# A helical minibinder against an anticodon-binding domain

A surface rich in leucines and aromatic rings poses a problem of fit: a partner has to displace water from uneven nonpolar side chains while accommodating the charged groups among them. This site on an anticodon-binding domain-containing protein was such a surface, and its partner was a 67-residue minibinder with two helices.

Target sequence: MIHRAVLGSLERFFGVLIEHYAGDFPLWLSPVQAHVLPVTDTQLDYCKEVTSKLKANGIRGELCQGERLPKLIRNSEMQKIPLMAVVGAKEVETGTVTVRSRFGGDLGTMPIDDFVSTIKSAIESKASI

Starting binder: HSHLTRAEARRYIEETQGEIRFLRRELREAERRGASEAERERIRSLIRRGEILLDFFQYKLDILLNQ

Predicted structure:
């Protein structure tokens, strides 16, 4: 069947990619490039806005919720997600995110647009930040 | 993989492109028949995997061609 043969190649190649990197993907190849993490549920609407902005710019971002922040952070670290954007009340008030990079450590607090621009540039240049 | 030949990289790019074309056709068919959002998202996820693979194989080919 055409369907089975085509999908078989995709699964085989993606499995090879996963084994090659042992799940530790560079930013530009990561299936999920950024997690957006609310400090509390009151930040969820802003987190949805951040996540939508990432996706609109071709960045594979996901909103994480349903746990307290320390567990969300631990889960993101265990999944080896390149970037975490932490959002508390201050970030909502100032239109910012506080960023941790698996590669560059704590990158500090920055406006959403600076976050997006930095990630886009790193993806385009195949760099880690 | 780090030991790809140029011929292998080109072959893998072509195969991955074919899979993406098939999956895009499958997505259009699913939209036409009113398939669930879950099914449409599953197809989109497979397309994203294909696009990641293309980026990887193209990068490897570019390295090989510049040696």
């Amino acid at each position: 069947m055409i369907h089975r043969a085509v999908l078989g190649s995709l699964e085989r190649f993606f499995g090879v990619l996963i084994e090659h990197y042992a799940g530790d993907f560079p930013l530009w190849l990561s299936p999920v490039q950024a997690h957006v993490l609310p400090v509390t549920d009151t930040q969820l609407d802003y987190c949805k806005e951040v996540t939508s902005k990432l996706k609109a710019n071709g960045i594979r971002g996901e909103l994480c919720q349903g746990e307290r922040l320390p567990k969300l952070i631990r889960n993101s670290e265990m999944q080896k997600i390149p970037l975490m954007a932490v959002v508390g009340a201050k970030e909502v008030e100032t239109g910012t995110v506080t960023v941790r990079s698996r590669f560059g450590g704590d990158l500090g607090t920055m406006p959403i647009d600076d976050f997006v621009s930095t990630i886009k540039s790193a993806i385009e240049s195949k760099a880690s930040i | 993989h780090s030991h790809l030949t140029r011929a292998e990289a080109r072959r893998y790019i072509e195969e991955t492109q074919g899979e993406i074309r098939f999956l895009r056709r499958e997505l259009r068919e699913a939209e036409r028949r009113g398939a669930s959002e879950a099914e449409r998202e599953r197809i989109r996820s497979l397309i994203r995997r294909g696009e990641i693979l293309l980026d990887f194989f193209q990068y490897k080919l570019d390295i090989l061609l510049n040696q």

Structures and outcomes alike were computed, with no assay behind any verdict. Each mutant carried substitutions in the binder and was compared with the baseline, the best design up to that point.

## The second helix and target Phe14

The mutant p.Arg49Met with p.Ile52Tyr underperformed in silico. Binder Arg49 had rested on target Phe14, and binder Ile52 on target Phe14, Leu29, Pro31 and Arg60. Tyrosine may have crowded that space, but the mutant could not be placed reliably, so its contacts were unknown.

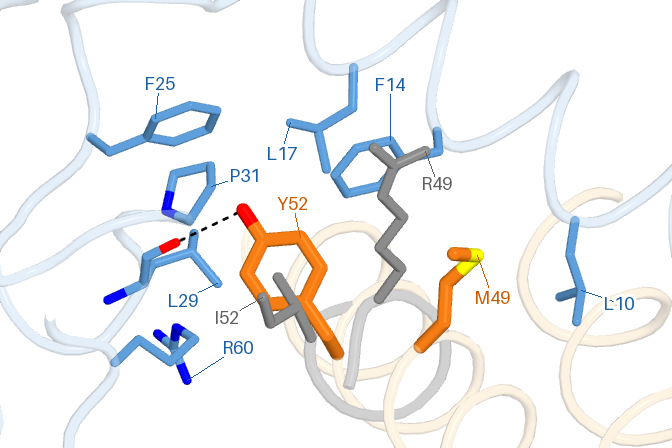
Substitutions p.Ile52Tyr and p.Arg49Met near target Phe14, Leu29, Pro31 and Arg60, with old side chains gray, new ones orange and target residues blue. Only one of the repeated predictions is pictured each time, with dashes for its possible hydrogen bonds; the description keeps to bonds found in a majority of the models.

With p.Glu15Asp and p.Leu53Asp, the modelled interface deteriorated sharply. Binder Glu15 had touched target Phe13, while binder Leu53 had covered target Phe13, Phe14 and Leu17. No dependable arrangement emerged, plausibly because burying a carboxylate among nonpolar groups is costly.

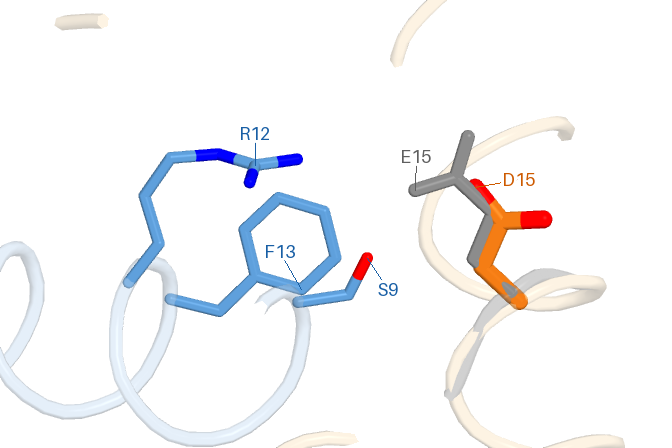
Substitution p.Glu15Asp, overlaid on the baseline pose, near target Ser9, Arg12 and Phe13.

Combining p.Arg49Met and p.Phe57Met made the modelled interaction much weaker. The original residues had lain against target Phe14 and Phe13, respectively. Flexible methionines may have been poor replacements for flat groups beside those rings, although the new geometry was uncertain.

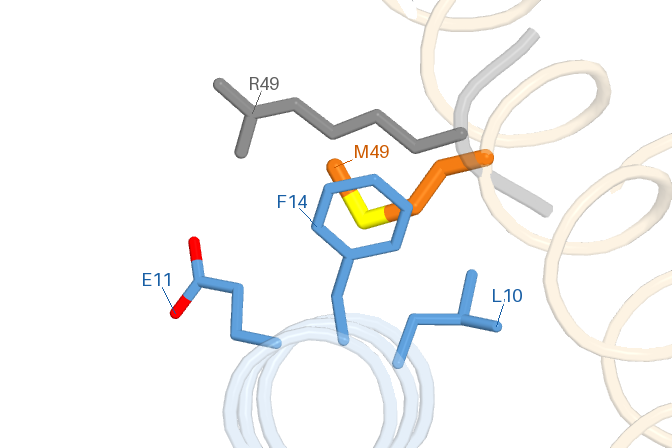
Substitution p.Arg49Met beside target Leu10, Glu11 and Phe14.

The pair p.Arg49Trp and p.Ile52Glu underperformed badly in silico and gave no trustworthy pose. Added bulk near target Phe14 could have been responsible, as could a charge where isoleucine had met target Leu29 and Pro31.

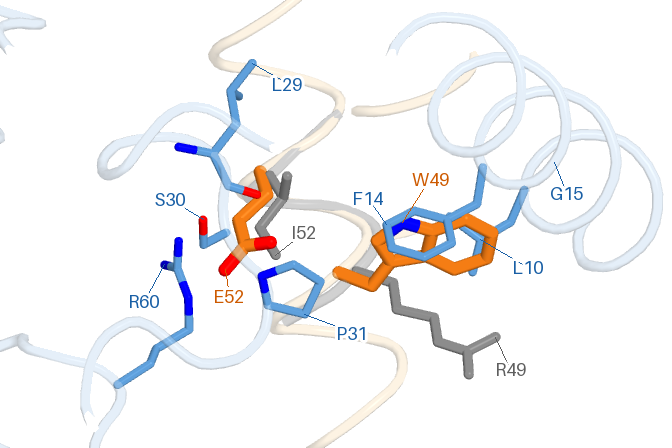
Substitutions p.Arg49Trp and p.Ile52Glu, overlaid on the baseline pose, near target Phe14, Leu29, Pro31 and Arg60.

## Binder Phe56 and its neighbours

The modelled interface deteriorated greatly with p.Arg49Phe and p.Phe56Ile. Binder Phe56 had spanned target Leu17, Tyr21 and Leu29, a reach that isoleucine probably lacked. Without a reliable pose, this could not be separated from the change facing target Phe14.

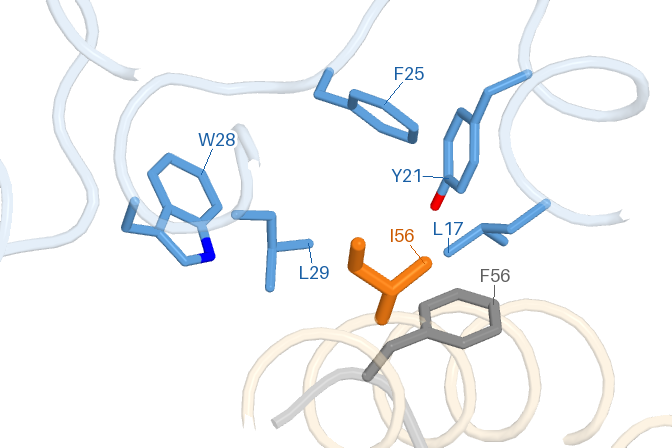
Substitution p.Phe56Ile among target Leu17, Tyr21 and Leu29.

A mutant carrying p.Asp55Arg and p.Phe57Tyr also underperformed by a wide margin in silico. It reversed a charge that had lain against target Trp28 and added a hydroxyl to the ring that had met target Phe13. Either might have unsettled the complex, whose arrangement became unclear.

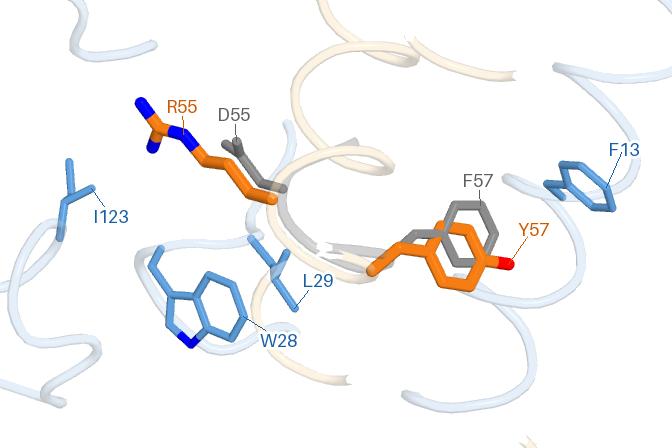
Substitutions p.Asp55Arg and p.Phe57Tyr with target Phe13, Trp28 and Leu29.

After p.Thr16Trp and p.Phe56Val, the modelled interaction was far weaker. Binder Thr16 had only grazed target Phe13. No convincing placement was found, and the larger ring at binder position 16 evidently failed to make up for any packing lost at position 56.

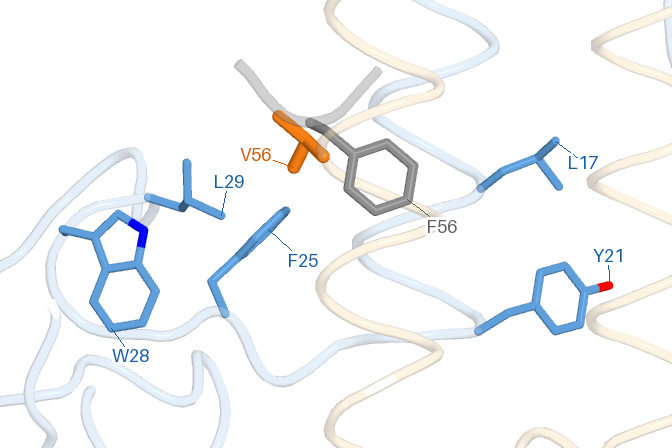
Substitution p.Phe56Val facing target Leu17, Tyr21 and Leu29.

Together, p.Phe22Thr and p.Phe56Gln underperformed in silico. Binder Phe22 had leaned on target His3 and Val6. Both substitutions exchanged rings for smaller polar groups, presumably reducing nonpolar burial, but the new contacts could not be assigned.

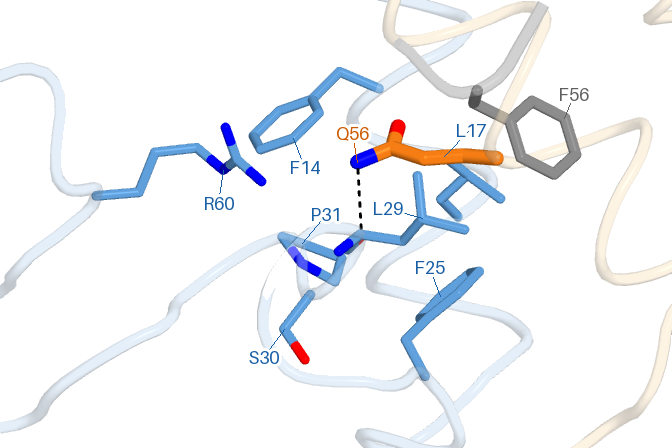
Substitution p.Phe56Gln near target Leu17, Phe25 and Leu29.

The modelled interaction got weaker with p.Glu19Ile and p.Phe56Ile. Binder Glu19 had lain along target Val6, Ser9 and Leu10, hydrogen bonding to that serine and to the leucine's backbone. An isoleucine side chain could form neither bond, though the missing ring at binder position 56 might equally have explained the poorly defined complex.

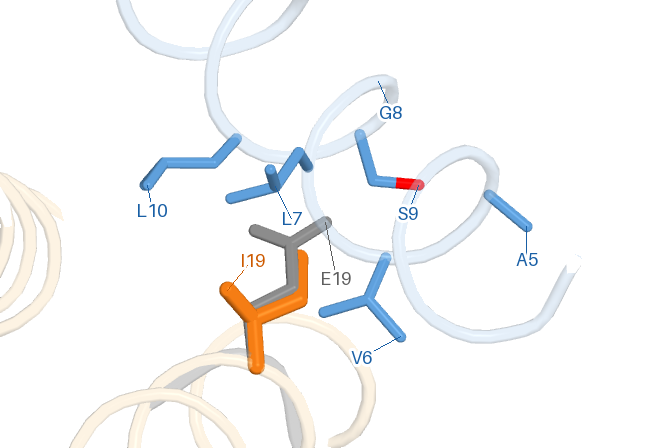
Substitution p.Glu19Ile, overlaid on the baseline pose, near target Val6, Ser9 and Leu10.

## The nonpolar face around binder Leu53

With p.Leu53Ile and p.Tyr59Phe, performance in silico was essentially unchanged, and the starting design remained the baseline. Binder Ile53 kept target Phe13 and Phe14 while trading target Leu17 for Leu10. Binder Phe59 still met target Trp28 and Lys126, suggesting that the hydroxyl was dispensable. Elsewhere, binder Glu15 lost its packing against target Phe13.

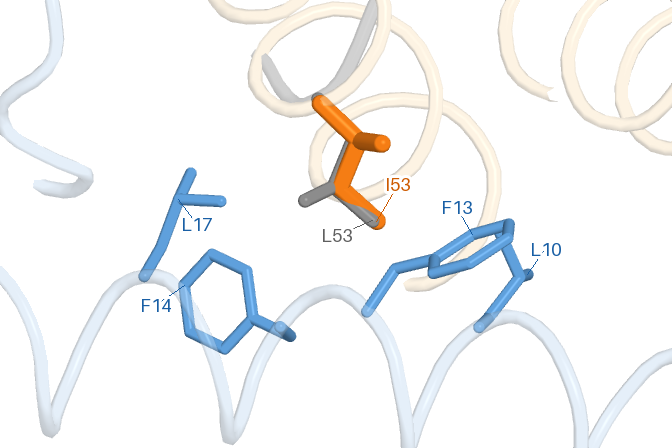
Substitution p.Leu53Ile among target Leu10, Phe13, Phe14 and Leu17.

Pairing p.Thr16Trp with p.Arg49Val made the modelled interface deteriorate severely. Tryptophan may have crowded target Phe13, or valine may have fallen short of target Phe14. The pose was too uncertain to decide.

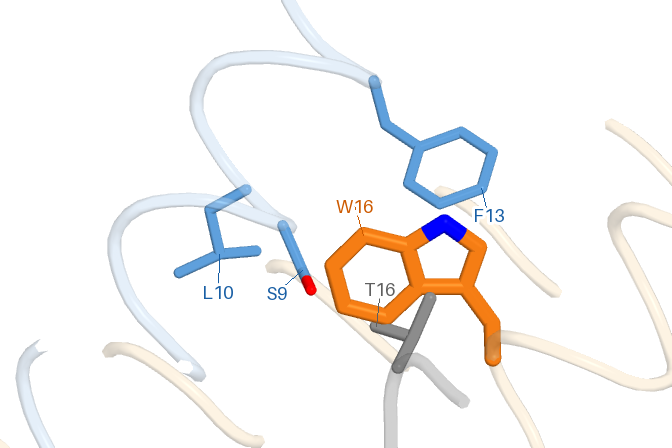
Substitution p.Thr16Trp beside target Ser9, Leu10 and Phe13.

The mutant p.Phe22His with p.Leu53Asp greatly underperformed in silico and had no settled orientation. Aspartate again replaced a leucine that had covered target Phe13, Phe14 and Leu17. This was a likely liability, although the more polar ring near target Val6 may have contributed.

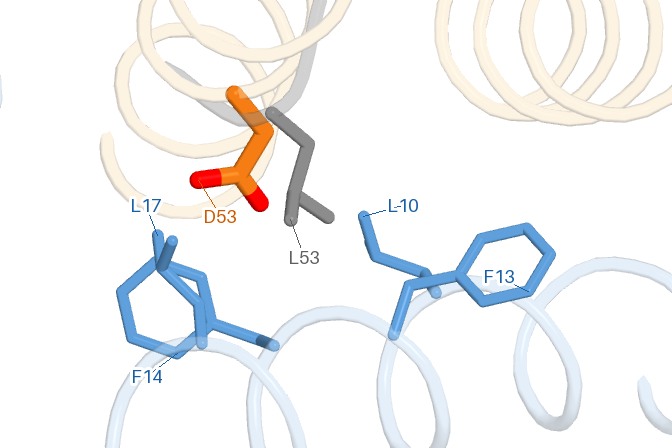
Substitution p.Leu53Asp, overlaid on the baseline pose, among target Phe13, Phe14 and Leu17.

Introducing p.Leu46Met and p.Leu53Gln weakened the modelled interaction. Binder Leu46 had merely brushed target Leu7 and Leu10. The mutant's contacts were unresolved, but the result suggested that even an uncharged polar group suited binder position 53 poorly.

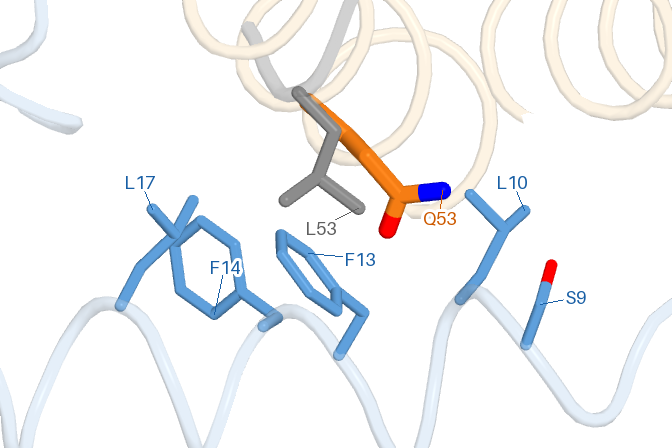
Substitution p.Leu53Gln near target Phe13, Phe14 and Leu17.

For p.Phe22Leu with p.Phe56Gln, the modelled interface deteriorated steeply, leaving no credible pose. Keeping a nonpolar residue opposite target Val6 thus did not rescue a design with an amide in place of the ring against target Leu17, Tyr21 and Leu29.

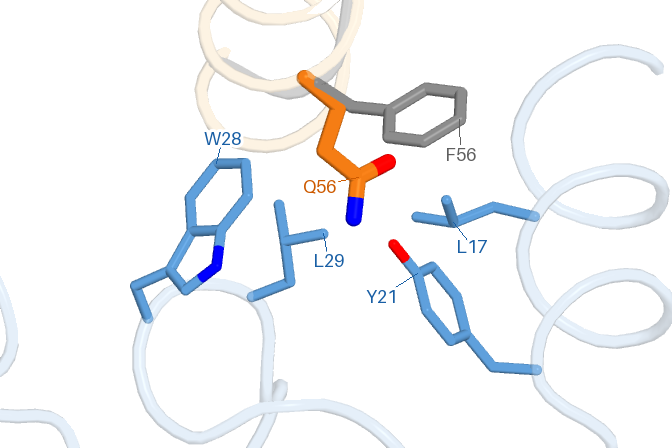
Substitution p.Phe56Gln, overlaid on the baseline pose, near target Leu17, Tyr21 and Leu29.

The combination p.Leu53Phe and p.Tyr59Leu roughly matched the baseline in silico and was not retained. The binder shifted, setting its Phe53 against target Phe14, Leu17, Ile18 and Phe25, and its Leu59 against target Leu29 instead of Trp28 and Lys126. Binder Glu26 gained a hydrogen bond to target His3, while binder Glu19 stopped packing against target Val6 and Ser9. Gains and losses apparently balanced.

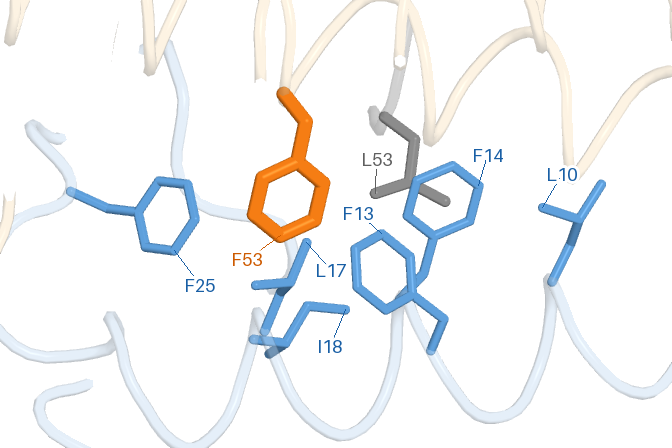
Substitution p.Leu53Phe among target Phe14, Leu17, Ile18 and Phe25.

The modelled interaction became much weaker with p.Gly50Ala and p.Phe56Ile. Binder Gly50 had been in marginal contact with target Leu10, so a methyl group could have interfered. The complex was ill defined, but the result agreed with every earlier loss of binder Phe56.

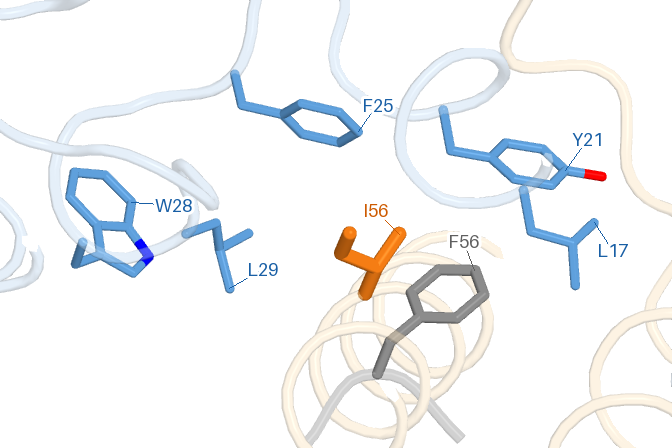
Substitution p.Phe56Ile beside target Leu17, Tyr21, Phe25 and Leu29.

## The flanks of the interface

The mutant p.Leu23Ala with p.Leu46Val performed about as well as the baseline in silico and was set aside. Binder Ala23 lost the leucine's contact with target Leu7, while binder Val46 still skimmed target Leu7 and Leu10. Binder Leu53 gained target Leu10, but binder Phe22 and Asp55 lost their packing against target His3 and Trp28, respectively. These outer contacts seemed to matter little in this pose.

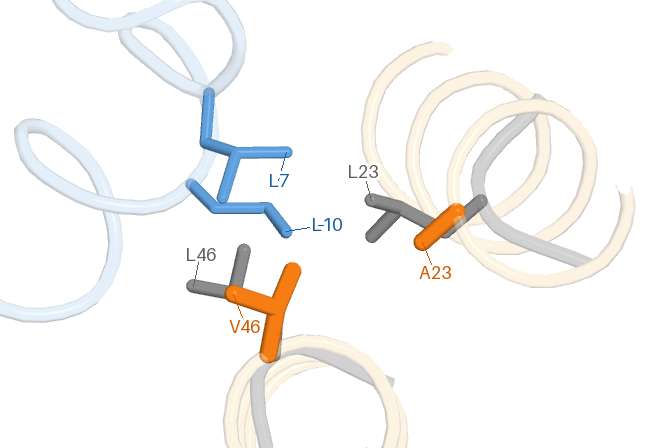
Substitutions p.Leu46Val and p.Leu23Ala near target Leu7 and Leu10.

With p.Arg48Glu and p.Asp55Glu, the modelled interface improved greatly, and this mutant became the baseline. Binder Arg48 had lacked a consistent partner, whereas Glu48 lightly touched target Arg60. Binder position 55 moved from target Trp28 to Leu29.

The whole binder also shifted. Its Ser2 hydrogen bonded to the backbone of target His20 and met target Tyr21, and its Tyr12 reached target Leu17. Meanwhile, binder Glu15 loosened from target Phe13, and binder Glu19 left target Val6 and Ser9. Reversing the charge near target Arg60 and lengthening the other acid may have favored this seating, but neither substitution was tested alone.

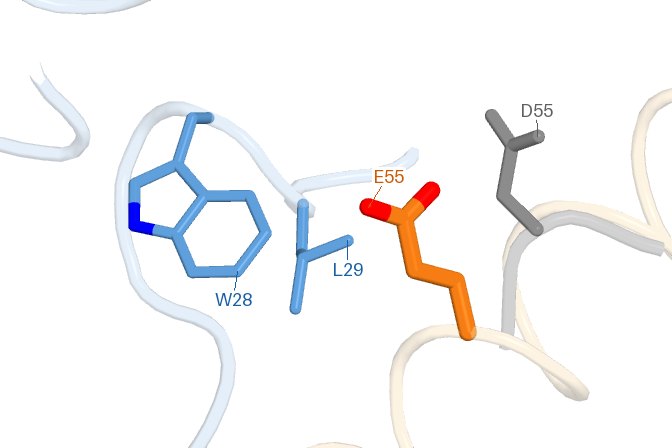
Substitution p.Asp55Glu beside target Trp28 and Leu29.

Adding p.Glu15Gln and p.Thr16Ile gave a mutant that outperformed the new baseline in silico and replaced it. Binder Gln15 settled against target Phe13, which the glutamate had only grazed. Binder Ile16 lightly touched target Phe13, Phe14 and Leu17, where threonine had made no lasting contact. Binder Leu53 gained target Phe25, although binder Glu19 lost its packing against target Phe13 and Phe14, as did binder Glu26 against target His3. Removing a charge and a hydroxyl plausibly suited this nonpolar patch, with the credit belonging to the pair.

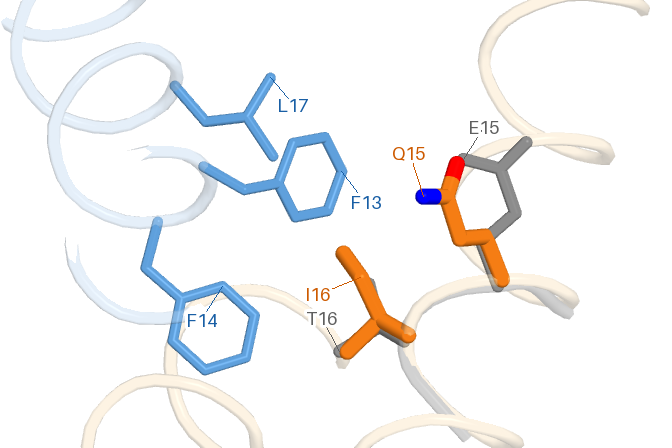
Substitutions p.Glu15Gln and p.Thr16Ile near target Phe13, Phe14 and Leu17.

## The interface as a whole

The best design carried p.Glu15Gln, p.Thr16Ile, p.Arg48Glu and p.Asp55Glu. It far outperformed the starting binder in silico, and its interface was predicted with confidence.

Final binder: HSHLTRAEARRYIEQIQGEIRFLRRELREAERRGASEAERERIRSLIERGEILLEFFQYKLDILLNQ

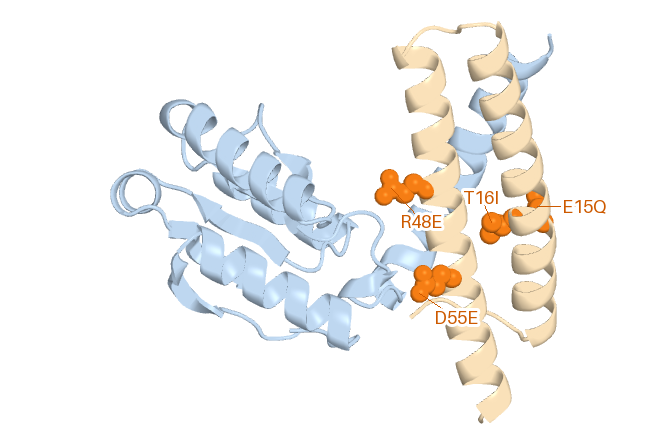
The final complex, with the target pale blue, the binder pale orange and side chains that differ from the start as orange spheres.

The predictions favored a nonpolar centre. Binder Leu53 ended against target Phe14, Leu17, Ile18 and Phe25, binder Phe56 against target Tyr21, Asp24 and Phe25, and binder Phe57 against target Leu17 and Tyr21. On the starting design, position 53 tolerated isoleucine or phenylalanine, whereas every mutant with aspartate or glutamine there underperformed. So did every mutant that replaced binder Phe22, Arg49, Ile52, Phe56 or Phe57, although paired substitutions left individual blame uncertain. Binder positions 23 and 59 appeared more forgiving.

Around that centre, the predictions favored glutamates at binder positions 48 and 55, a neutral amide at 15 and a moderately sized nonpolar residue at 16. Complementary charges completed the final model, with salt bridges from binder Arg42 to target Glu11 and from binder Lys60 to target Asp24. The changes to avoid, on this computed evidence, were polarity at binder position 53, loss of the ring at 56, replacement of Arg49 and, more tentatively, tryptophan at 16 or a positive charge at 55.